User: The target is the ZnF_CDGSH domain-containing protein from Taeniidae.

Target sequence: DECTTQCSPRPCEIIGLTIFSGVSAALGYSVYFTIKNRCFPHHINKLIKKDQEKVVDFIEIESIGRKGVYCRCWKSKKFPLCDGTHNAHNTETGDNVGPLIIEAKKNA

Starting antibody Fv, with its H: and L: chains each numbered sequentially: VH: DVQLVESGGGLVQPGGSRKLSCAASGFTISDSDMHWVRQAPEKGLEWVAYIKSKDDDDYYADTVKGRFTISRDNPKNTLFLQMTSLRSEDTAMYYCAREERSEDGYHDFMGVWGAGTTVTVSS VL: DIQLTQSPASLAVSLGQRVTISCRASESVNPNFFTYMQWYQQKPGQPPKLLIYAADNLHSGVPARFSGSGSGTDFSLNIHPVEEDDIAMYFCQQEHTFPLTFGGGTKLEIK

The predicted pose of the binder on its target:
């Protein structure tokens, strides 16, 4: 299975082994990453109502008070309302997610 | 230090007019939503008016709608309440207040208040 | 307009006791699971000061002996243990819809 390495490798062979080892590591990492992504997809929604085909919420305009604050991180325990979980998400992942804020407008 | 100082109160006859001022320091008044809240002697609080920072939309309590106008002068960093057609029931301590947002970004409340200025409507 | 009814209108308690102040709204103030209810304290001769926002969140610098609870139309402010510094008027306030409204107030005194 293995390419045989000489007992006293020449400079070109050493460079070749170094490049080959680096390529093998990169290939192995790539295969691992590909399998991981296929078997464990990067869902945006990991938590909310996973027993439904599609998550849809309806909000009546009159039920929105002076301001409504809605989740865009898909991790709120009060989904579809924001509960601040996006702050923890951003700290954990380095992301910049914030809520959707809907405000009343005079004479709309 | 964030501070609000009301002025312009005093004695006024029924039907008269008065313009209250609220001088802001330590922040830019155009960046904040602002409120006026009043308290009649030995009574509770009554919200009076609100002005949005973003577009100057204004909202009023039903008791003052059509008679009071909230406004601001951004260069002077000052909030105003123009009162007209004053009635005896408008007698109160008038507070200006700055709306603040909670640290988690979801809730607004009146976090900074002035000491108030008294308007007395009496013949 | 959302009317807020506070009870009791006044009460006197001994130091160290528990106080519960009630606020009832004429219609729900958390229709989308957001709670649009605040509690303010007003000591004699002073402007109001925020204690609790969104029914149960302590504002920065407020002692832990204050707490809030409730949802829908029924809300409570709890003080335990009551200290002399707590002599004040207490107001609930809704921000769900305009006009914004306050409860009638509750006067707390120490026996």
């Amino acid at each position: 299975d293995e390419c045989t390495t000489q007992c006293s490798p020449r400079p070109c062979e050493i460079i070749g082994l170094t490049i080959f080892s680096g390529v093998s590591a990169a290939l192995g990492y790539s295969v691992y990453f590909t399998i991981k992504n296929r078997c464990f997809p990067h869902h945006i929604n990991k938590l909310i109502k996973k027993d439904q085909e599609k998550v849809v919420d309806f909000i009546e305009i009159e039920s929105i008070g002076r301001k409504g604050v809605y989740c865009r991180c898909w991790k709120s325990k009060k989904f579809p309302l924001c509960d601040g979980t996006h702050n923890a998400h951003n700290t954990e992942t380095g992301d910049n997610v914030g809520p959707l804020i809907i405000e009343a407008k005079k004479n709309a | 230090d964030v501070q609000l100082v009301e002025s312009g109160g005093g004695l006024v006859q029924p039907g008269g007019s008065r313009k209250l001022s609220c001088a802001a320091s330590g922040f830019t008044i155009s960046d904040s939503d602002m409120h006026w809240v009043r308290q009649a002697p030995e009574k509770g609080l009554e919200w009076v008016a609100y002005i949005k920072s973003k577009d100057d939309d204004d909202y009023y309590a039903d008791t003052v709608k059509g008679r009071f106008t909230i406004s601001r002068d951004n260069p002077k960093n000052t909030l105003f309440l123009q009162m007209t057609s004053l009635r005896s029931e408008d007698t109160a301590m008038y507070y200006c207040a700055r709306e603040e947002r909670s640290e988690d970004g979801y809730h607004d409340f009146m976090g900074v208040w002035g000491a108030g200025t008294t308007v007395t409507v009496s013949s | 307009d959302i009317q807020l009814t506070q009870s009791p209108a006044s009460l006197a308690v001994s130091l160290g006791q528990r106080v519960t102040i009630s606020c009832r709204a004429s219609e729900s103030v958390n229709p989308n699971f957001f709670t649009y209810m605040q509690w303010y304290q007003q000591k004699p001769g002073q402007p109001p000061k925020l204690l609790i926002y969104a029914a149960d969140n302590l504002h920065s610098g407020v002692p832990a002996r204050f707490s809030g609870s409730g949802s829908g139309t029924d809300f409570s402010l709890n003080i335990h243990p009551v200290e002399e510094d707590d002599i004040a008027m207490y107001f609930c306030q809704q921000e769900h819809t305009f006009p914004l409204t306050f409860g009638g107030g509750t006067k707390l005194e120490i026996k």

Expert: Every structure and outcome here is a computed prediction, with no experiment to confirm it.

User: What does H:R101K + H:Y106N do?

Expert: The starting design has no reliable pose, so neither original residue has known contacts. The predicted effect is neutral. The pose stays uncertain, and the starting design remains the incumbent.

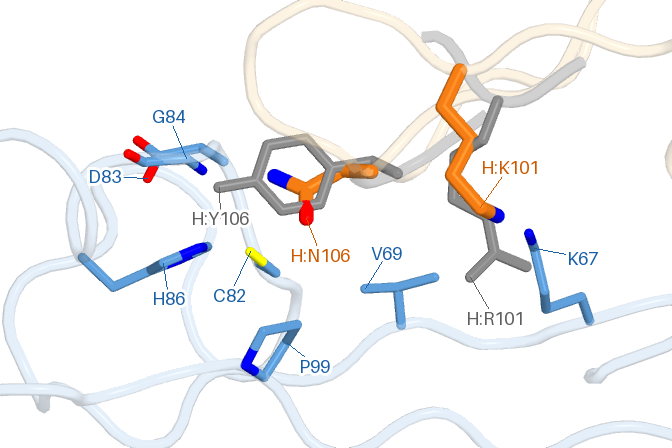
H:R101K + H:Y106N near target K67, V69 and H86, with old side chains gray, new ones orange and target residues blue. Throughout, dashed lines are the polar contacts of just the one model drawn; the text counts only contacts that most of the models share.

User: And H:Y59F + L:F34R + L:E95D, again without known contacts?

Expert: The modelled interface improves, making this the incumbent. A pose emerges in which H:F59 rests against target A104, K105 and K106, L:R34 meets target L81, and L:D95 forms a salt bridge and backbone hydrogen bond with target R66. Any of the three could be responsible.

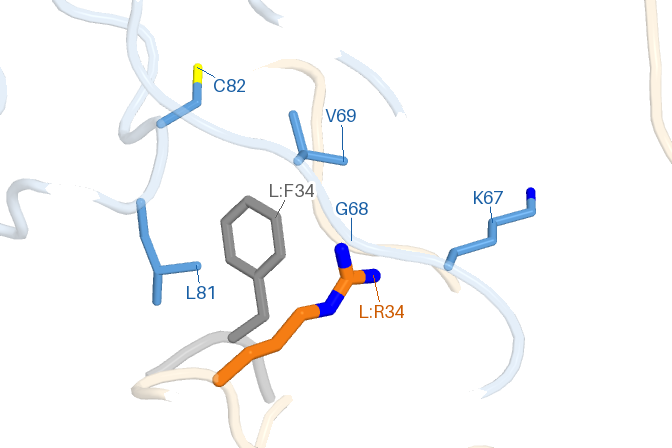
L:F34R beside target K67, V69 and L81.

User: From here, unprefixed residues are the target's. H:Y50 grazes R66 and K67, H:D108 pairs with K67, and L:P31 touches S63. What about H:Y50F + H:D108I + L:P31S?

Expert: That design is less likely to bind, by the model, and has no dependable pose. Isoleucine cannot balance the charge of K67, which may contribute.

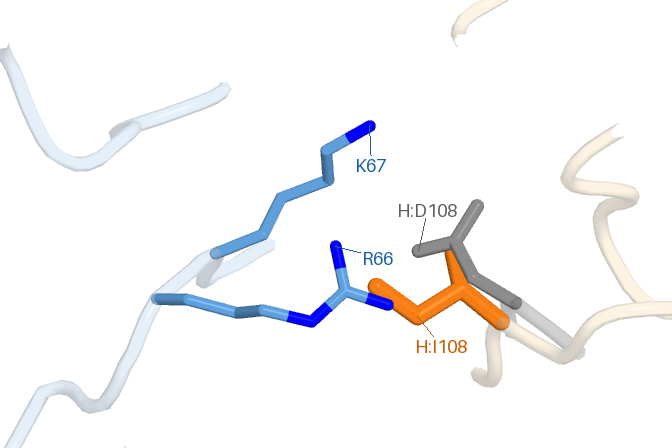
H:D108I beside target R66 and K67.

User: H:G105 has no stable contact. How does H:G105N fare?

Expert: It is expected to enhance affinity and is carried forward. The asparagine lies against D83, and H:R101 gains a salt bridge to E103. A small polar side chain probably reaches surface that glycine cannot.

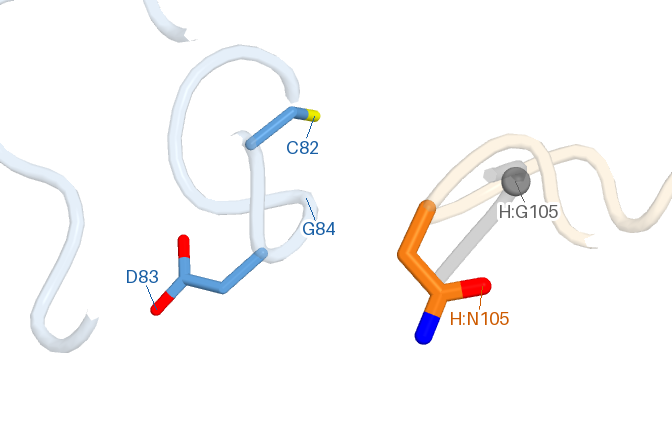
H:G105N beside target C82, D83 and G84.

User: Next is H:K52L + H:D55W + L:R34F. H:K52 bonds to E103 and the A104 backbone, H:D55 pairs with K105, and L:R34 touches V69.

Expert: The predicted effect is strongly negative, and the pose becomes unreliable. Trading two salt bridges for hydrophobic side chains likely suits this charged stretch poorly, though the third mutation may also matter.

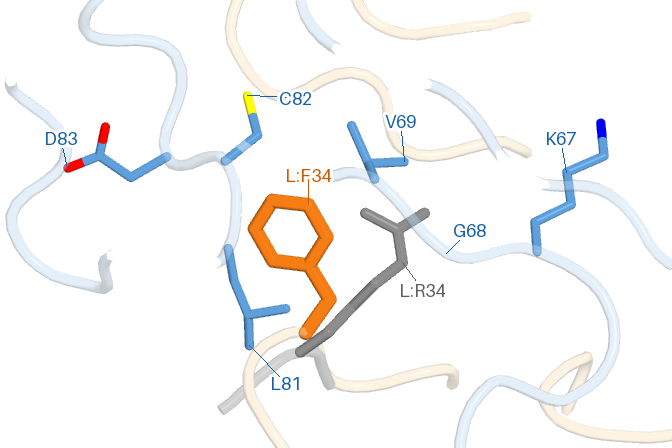
L:R34F near target V69 and L81.

User: What of H:D57E + L:R34W + L:F98I? H:D57 engages K105 and K106, L:R34 touches V69, and L:F98 leans on R66.

Expert: The modelled interface deteriorates sharply. The replacements keep similar partners, but H:Y50 loses its hydrogen bond to R66, H:R101 its bridge to E103, and H:D108 its packing against K67. The altered shapes may shift the fit.

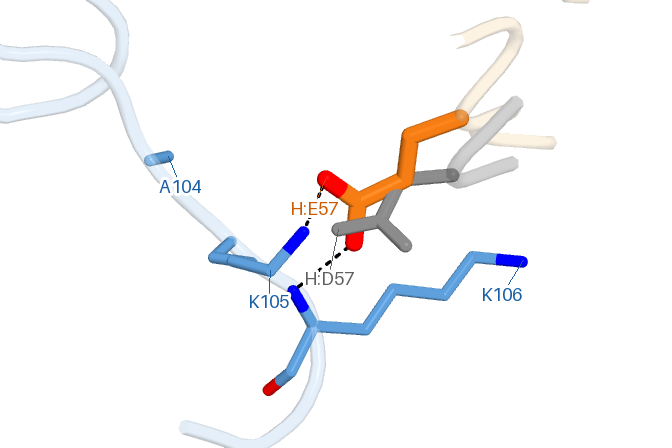
H:D57E beside target A104, K105 and K106.

User: H:N105 meets D83, and L:Y36 hydrogen-bonds to the backbone of I64 and K67. What follows from H:N105G + L:Y36R?

Expert: Expected affinity falls. L:R36 loses those bonds and puts positive charge near R66, while H:G105 only brushes the target and H:Y106 leaves H86 and P99. Repulsion and the undoing of an earlier gain probably both contribute.

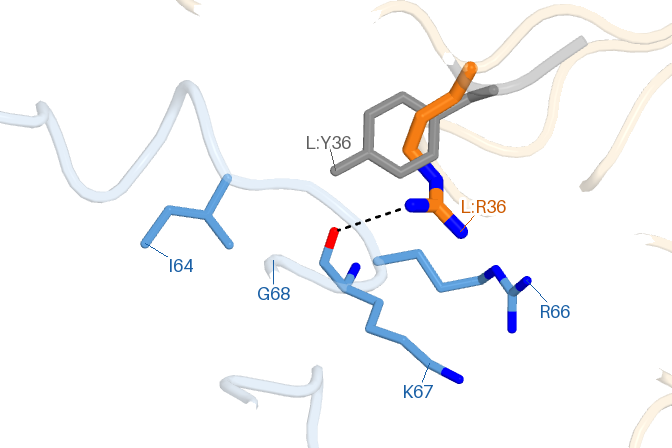
L:Y36R near target I64, R66 and K67.

User: Consider H:E103N + H:Y106N + L:D95E. H:E103 skims N87, H:Y106 covers V69, H86, P99 and I101, and L:D95 pairs with R66.

Expert: By the model, binding becomes less likely. L:E95 still holds R66, but H:N103 has no lasting contact and H:N106 touches only L81. Losing the aromatic ring from a largely hydrophobic patch is a plausible cause.

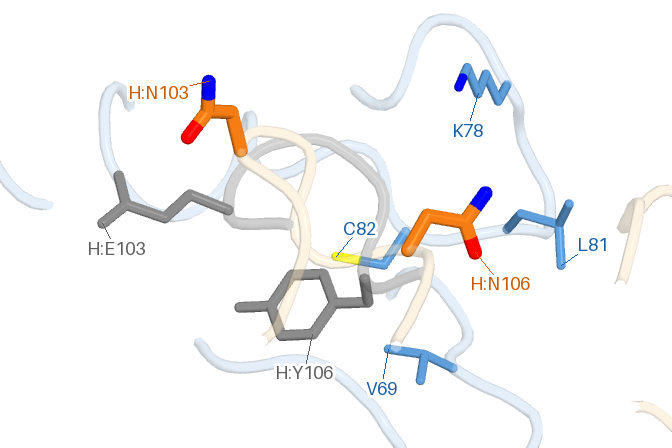
H:E103N + H:Y106N near target V69 and L81, with the old binder overlaid on the new pose.

User: How about H:R101E + L:F33G? H:R101 pairs with E103 but sits near K67, and L:F33 grazes K78 and L81.

Expert: The modelled interface improves greatly, giving a new incumbent. H:E101 bridges to K67, taking over from H:D33 and H:E99, while H:K54 picks up E103. The backbone of L:G33 hydrogen-bonds to K78. Turning repulsion into attraction likely helps, as may letting the light-chain loop approach, but this round cannot separate the two.

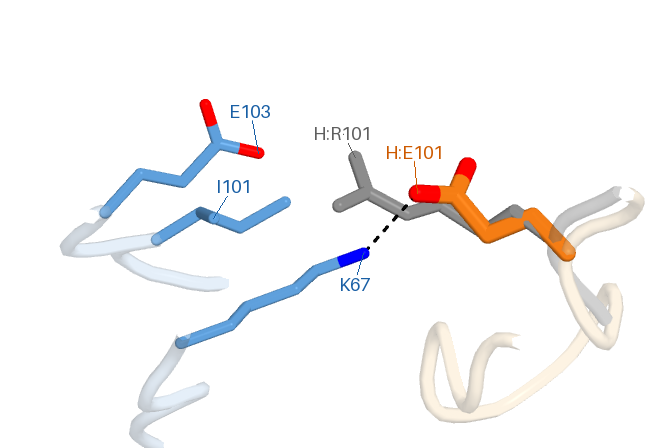
H:R101E near target K67, I101 and E103.

User: L:H96 touches G65 and hydrogen-bonds to the backbone of S63 and R66. What does L:H96Y change?

Expert: The predicted effect is negligible, so the incumbent stays. Tyrosine keeps those contacts and adds packing on S63, which L:P31 gives up. Either ring seems to serve.

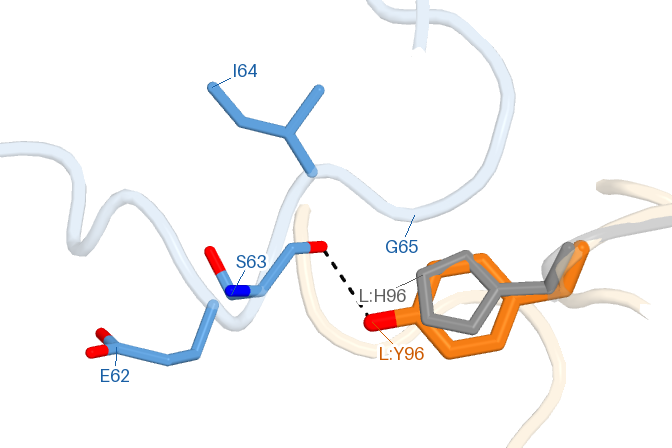
L:H96Y beside target S63 and G65.

User: And L:D95L, where the aspartate pairs with R66?

Expert: It is expected to reduce affinity. Leucine offers R66 only a backbone hydrogen bond, and H:D104 loses its bonds to G84 and N87. As the sole mutation, it suggests that negative charge matters here.

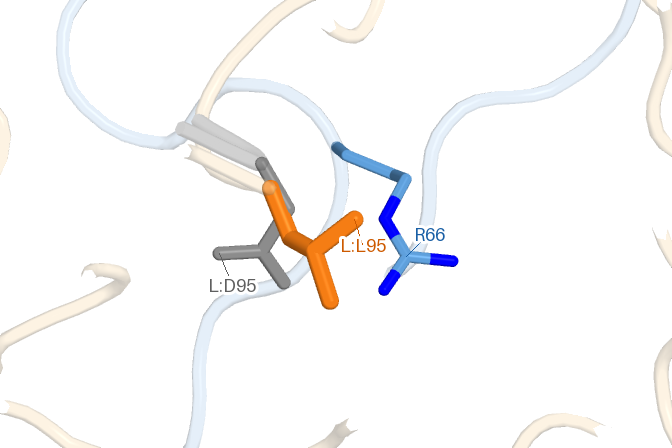
L:D95L beside target R66.

User: Take H:K52R + L:T35V + L:H96Y. H:K52 holds E103 and A104, L:T35 has no steady partner, and L:H96 contacts S63, G65 and R66.

Expert: The design is about as likely to bind, by the model, and is not adopted. H:R52 and L:Y96 preserve their predecessors' bonds, and L:V35 stays unengaged, which probably explains the tie.

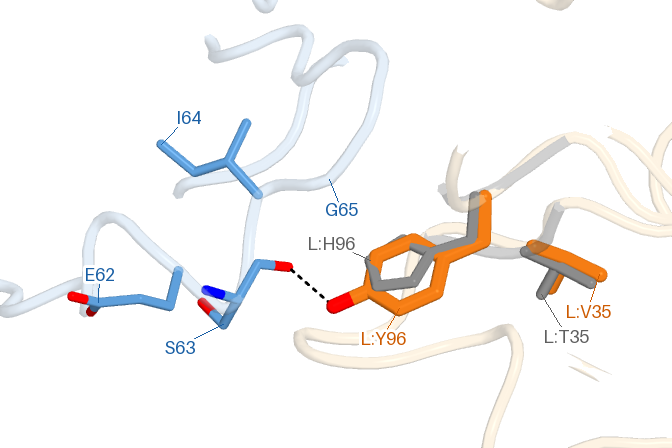
L:T35V + L:H96Y near target S63 and G65.

User: What about H:D55I + L:R34N + L:D95L? The aspartates pair with K105 and R66 respectively, and L:R34 lies on V69 and L81.

Expert: A large drop in affinity is expected. Both salt bridges vanish, L:N34 reaches only L81, and H:K52, H:K54 and H:D57 each lose a bond. The drop exceeds that from L:D95L alone, implicating at least one of the other mutations.

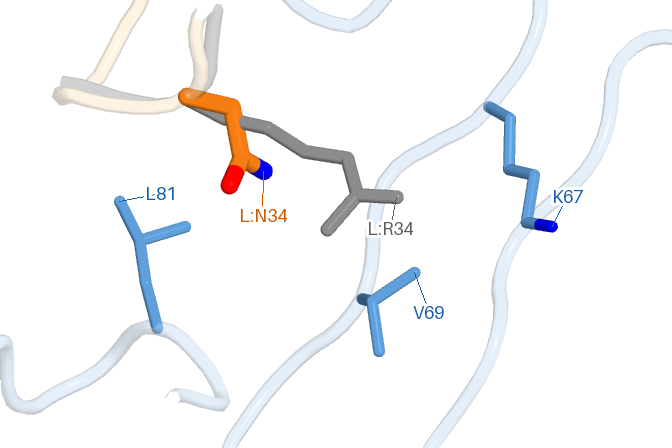
L:R34N near target V69 and L81.

User: H:I29 makes no regular contact. What does H:I29F do?

Expert: The modelled interface is essentially unchanged, and the incumbent stands. Phenylalanine finds no partner either, presumably being too far away.

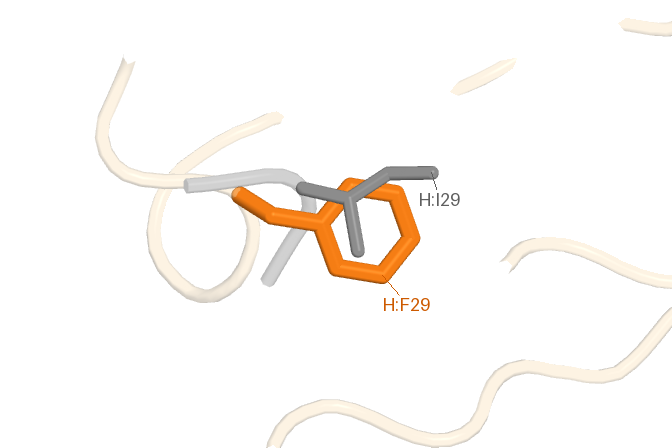
H:I29F, with no target residue close enough to draw.

User: And H:K52R + L:N30D + L:H96Y? L:N30 has no stable contact, while the other two hold E103, A104, S63, G65 and R66.

Expert: The predicted effect is about neutral. H:R52 keeps its partners and L:D30 finds none. L:Y96 adds a hydrogen bond to the E62 backbone, but H:D104 loses one to N87, so gains and losses may cancel.

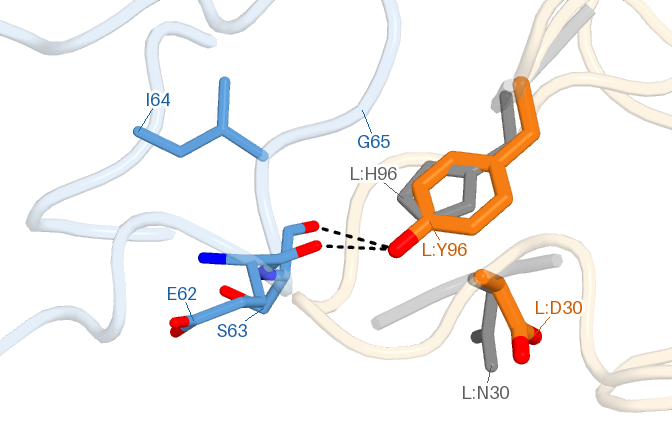
L:N30D + L:H96Y near target E62, S63 and G65.

User: Which design comes out best, and what does this target want?

Expert: The best carries H:Y59F + H:R101E + H:G105N + L:F33G + L:F34R + L:E95D. By the model it is far more likely to bind than the start, with moderate confidence in its interface.

Final sequence: VH: DVQLVESGGGLVQPGGSRKLSCAASGFTISDSDMHWVRQAPEKGLEWVAYIKSKDDDDFYADTVKGRFTISRDNPKNTLFLQMTSLRSEDTAMYYCAREEESEDNYHDFMGVWGAGTTVTVSS VL: DIQLTQSPASLAVSLGQRVTISCRASESVNPNGRTYMQWYQQKPGQPPKLLIYAADNLHSGVPARFSGSGSGTDFSLNIHPVEEDDIAMYFCQQDHTFPLTFGGGTKLEIK

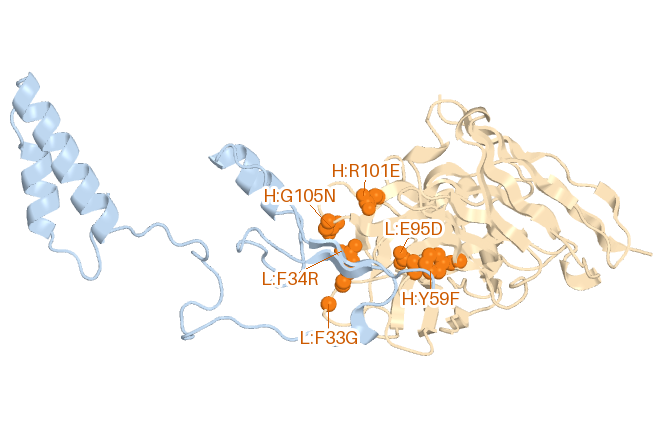
The final complex, with the target pale blue, the binder pale orange and mutated side chains as orange spheres.

The predictions favor acidic side chains around the target's basic residues: L:D95, H:E99, H:E101 and H:D108 at R66 and K67, and H:D55, H:D57 and H:D58 at K105 and K106. Target E103 takes basic partners, H:K54 and either lysine or arginine at H:52.

They also favor aromatic rings, with H:Y106 over V69, P99 and I101, H:F59 against K105 and K106, and H:Y50, L:Y36, L:F98 and histidine or tyrosine at L:96 along S63 to K67. H:N105 suits C82 and D83, and the best design has glycine at L:33 and arginine at L:34.

The changes to avoid, as predicted, are hydrophobic replacements for salt-bridging residues, added positive charge beside R66 or K67, and loss of the H:Y106 ring, though much of that evidence comes from combined mutations.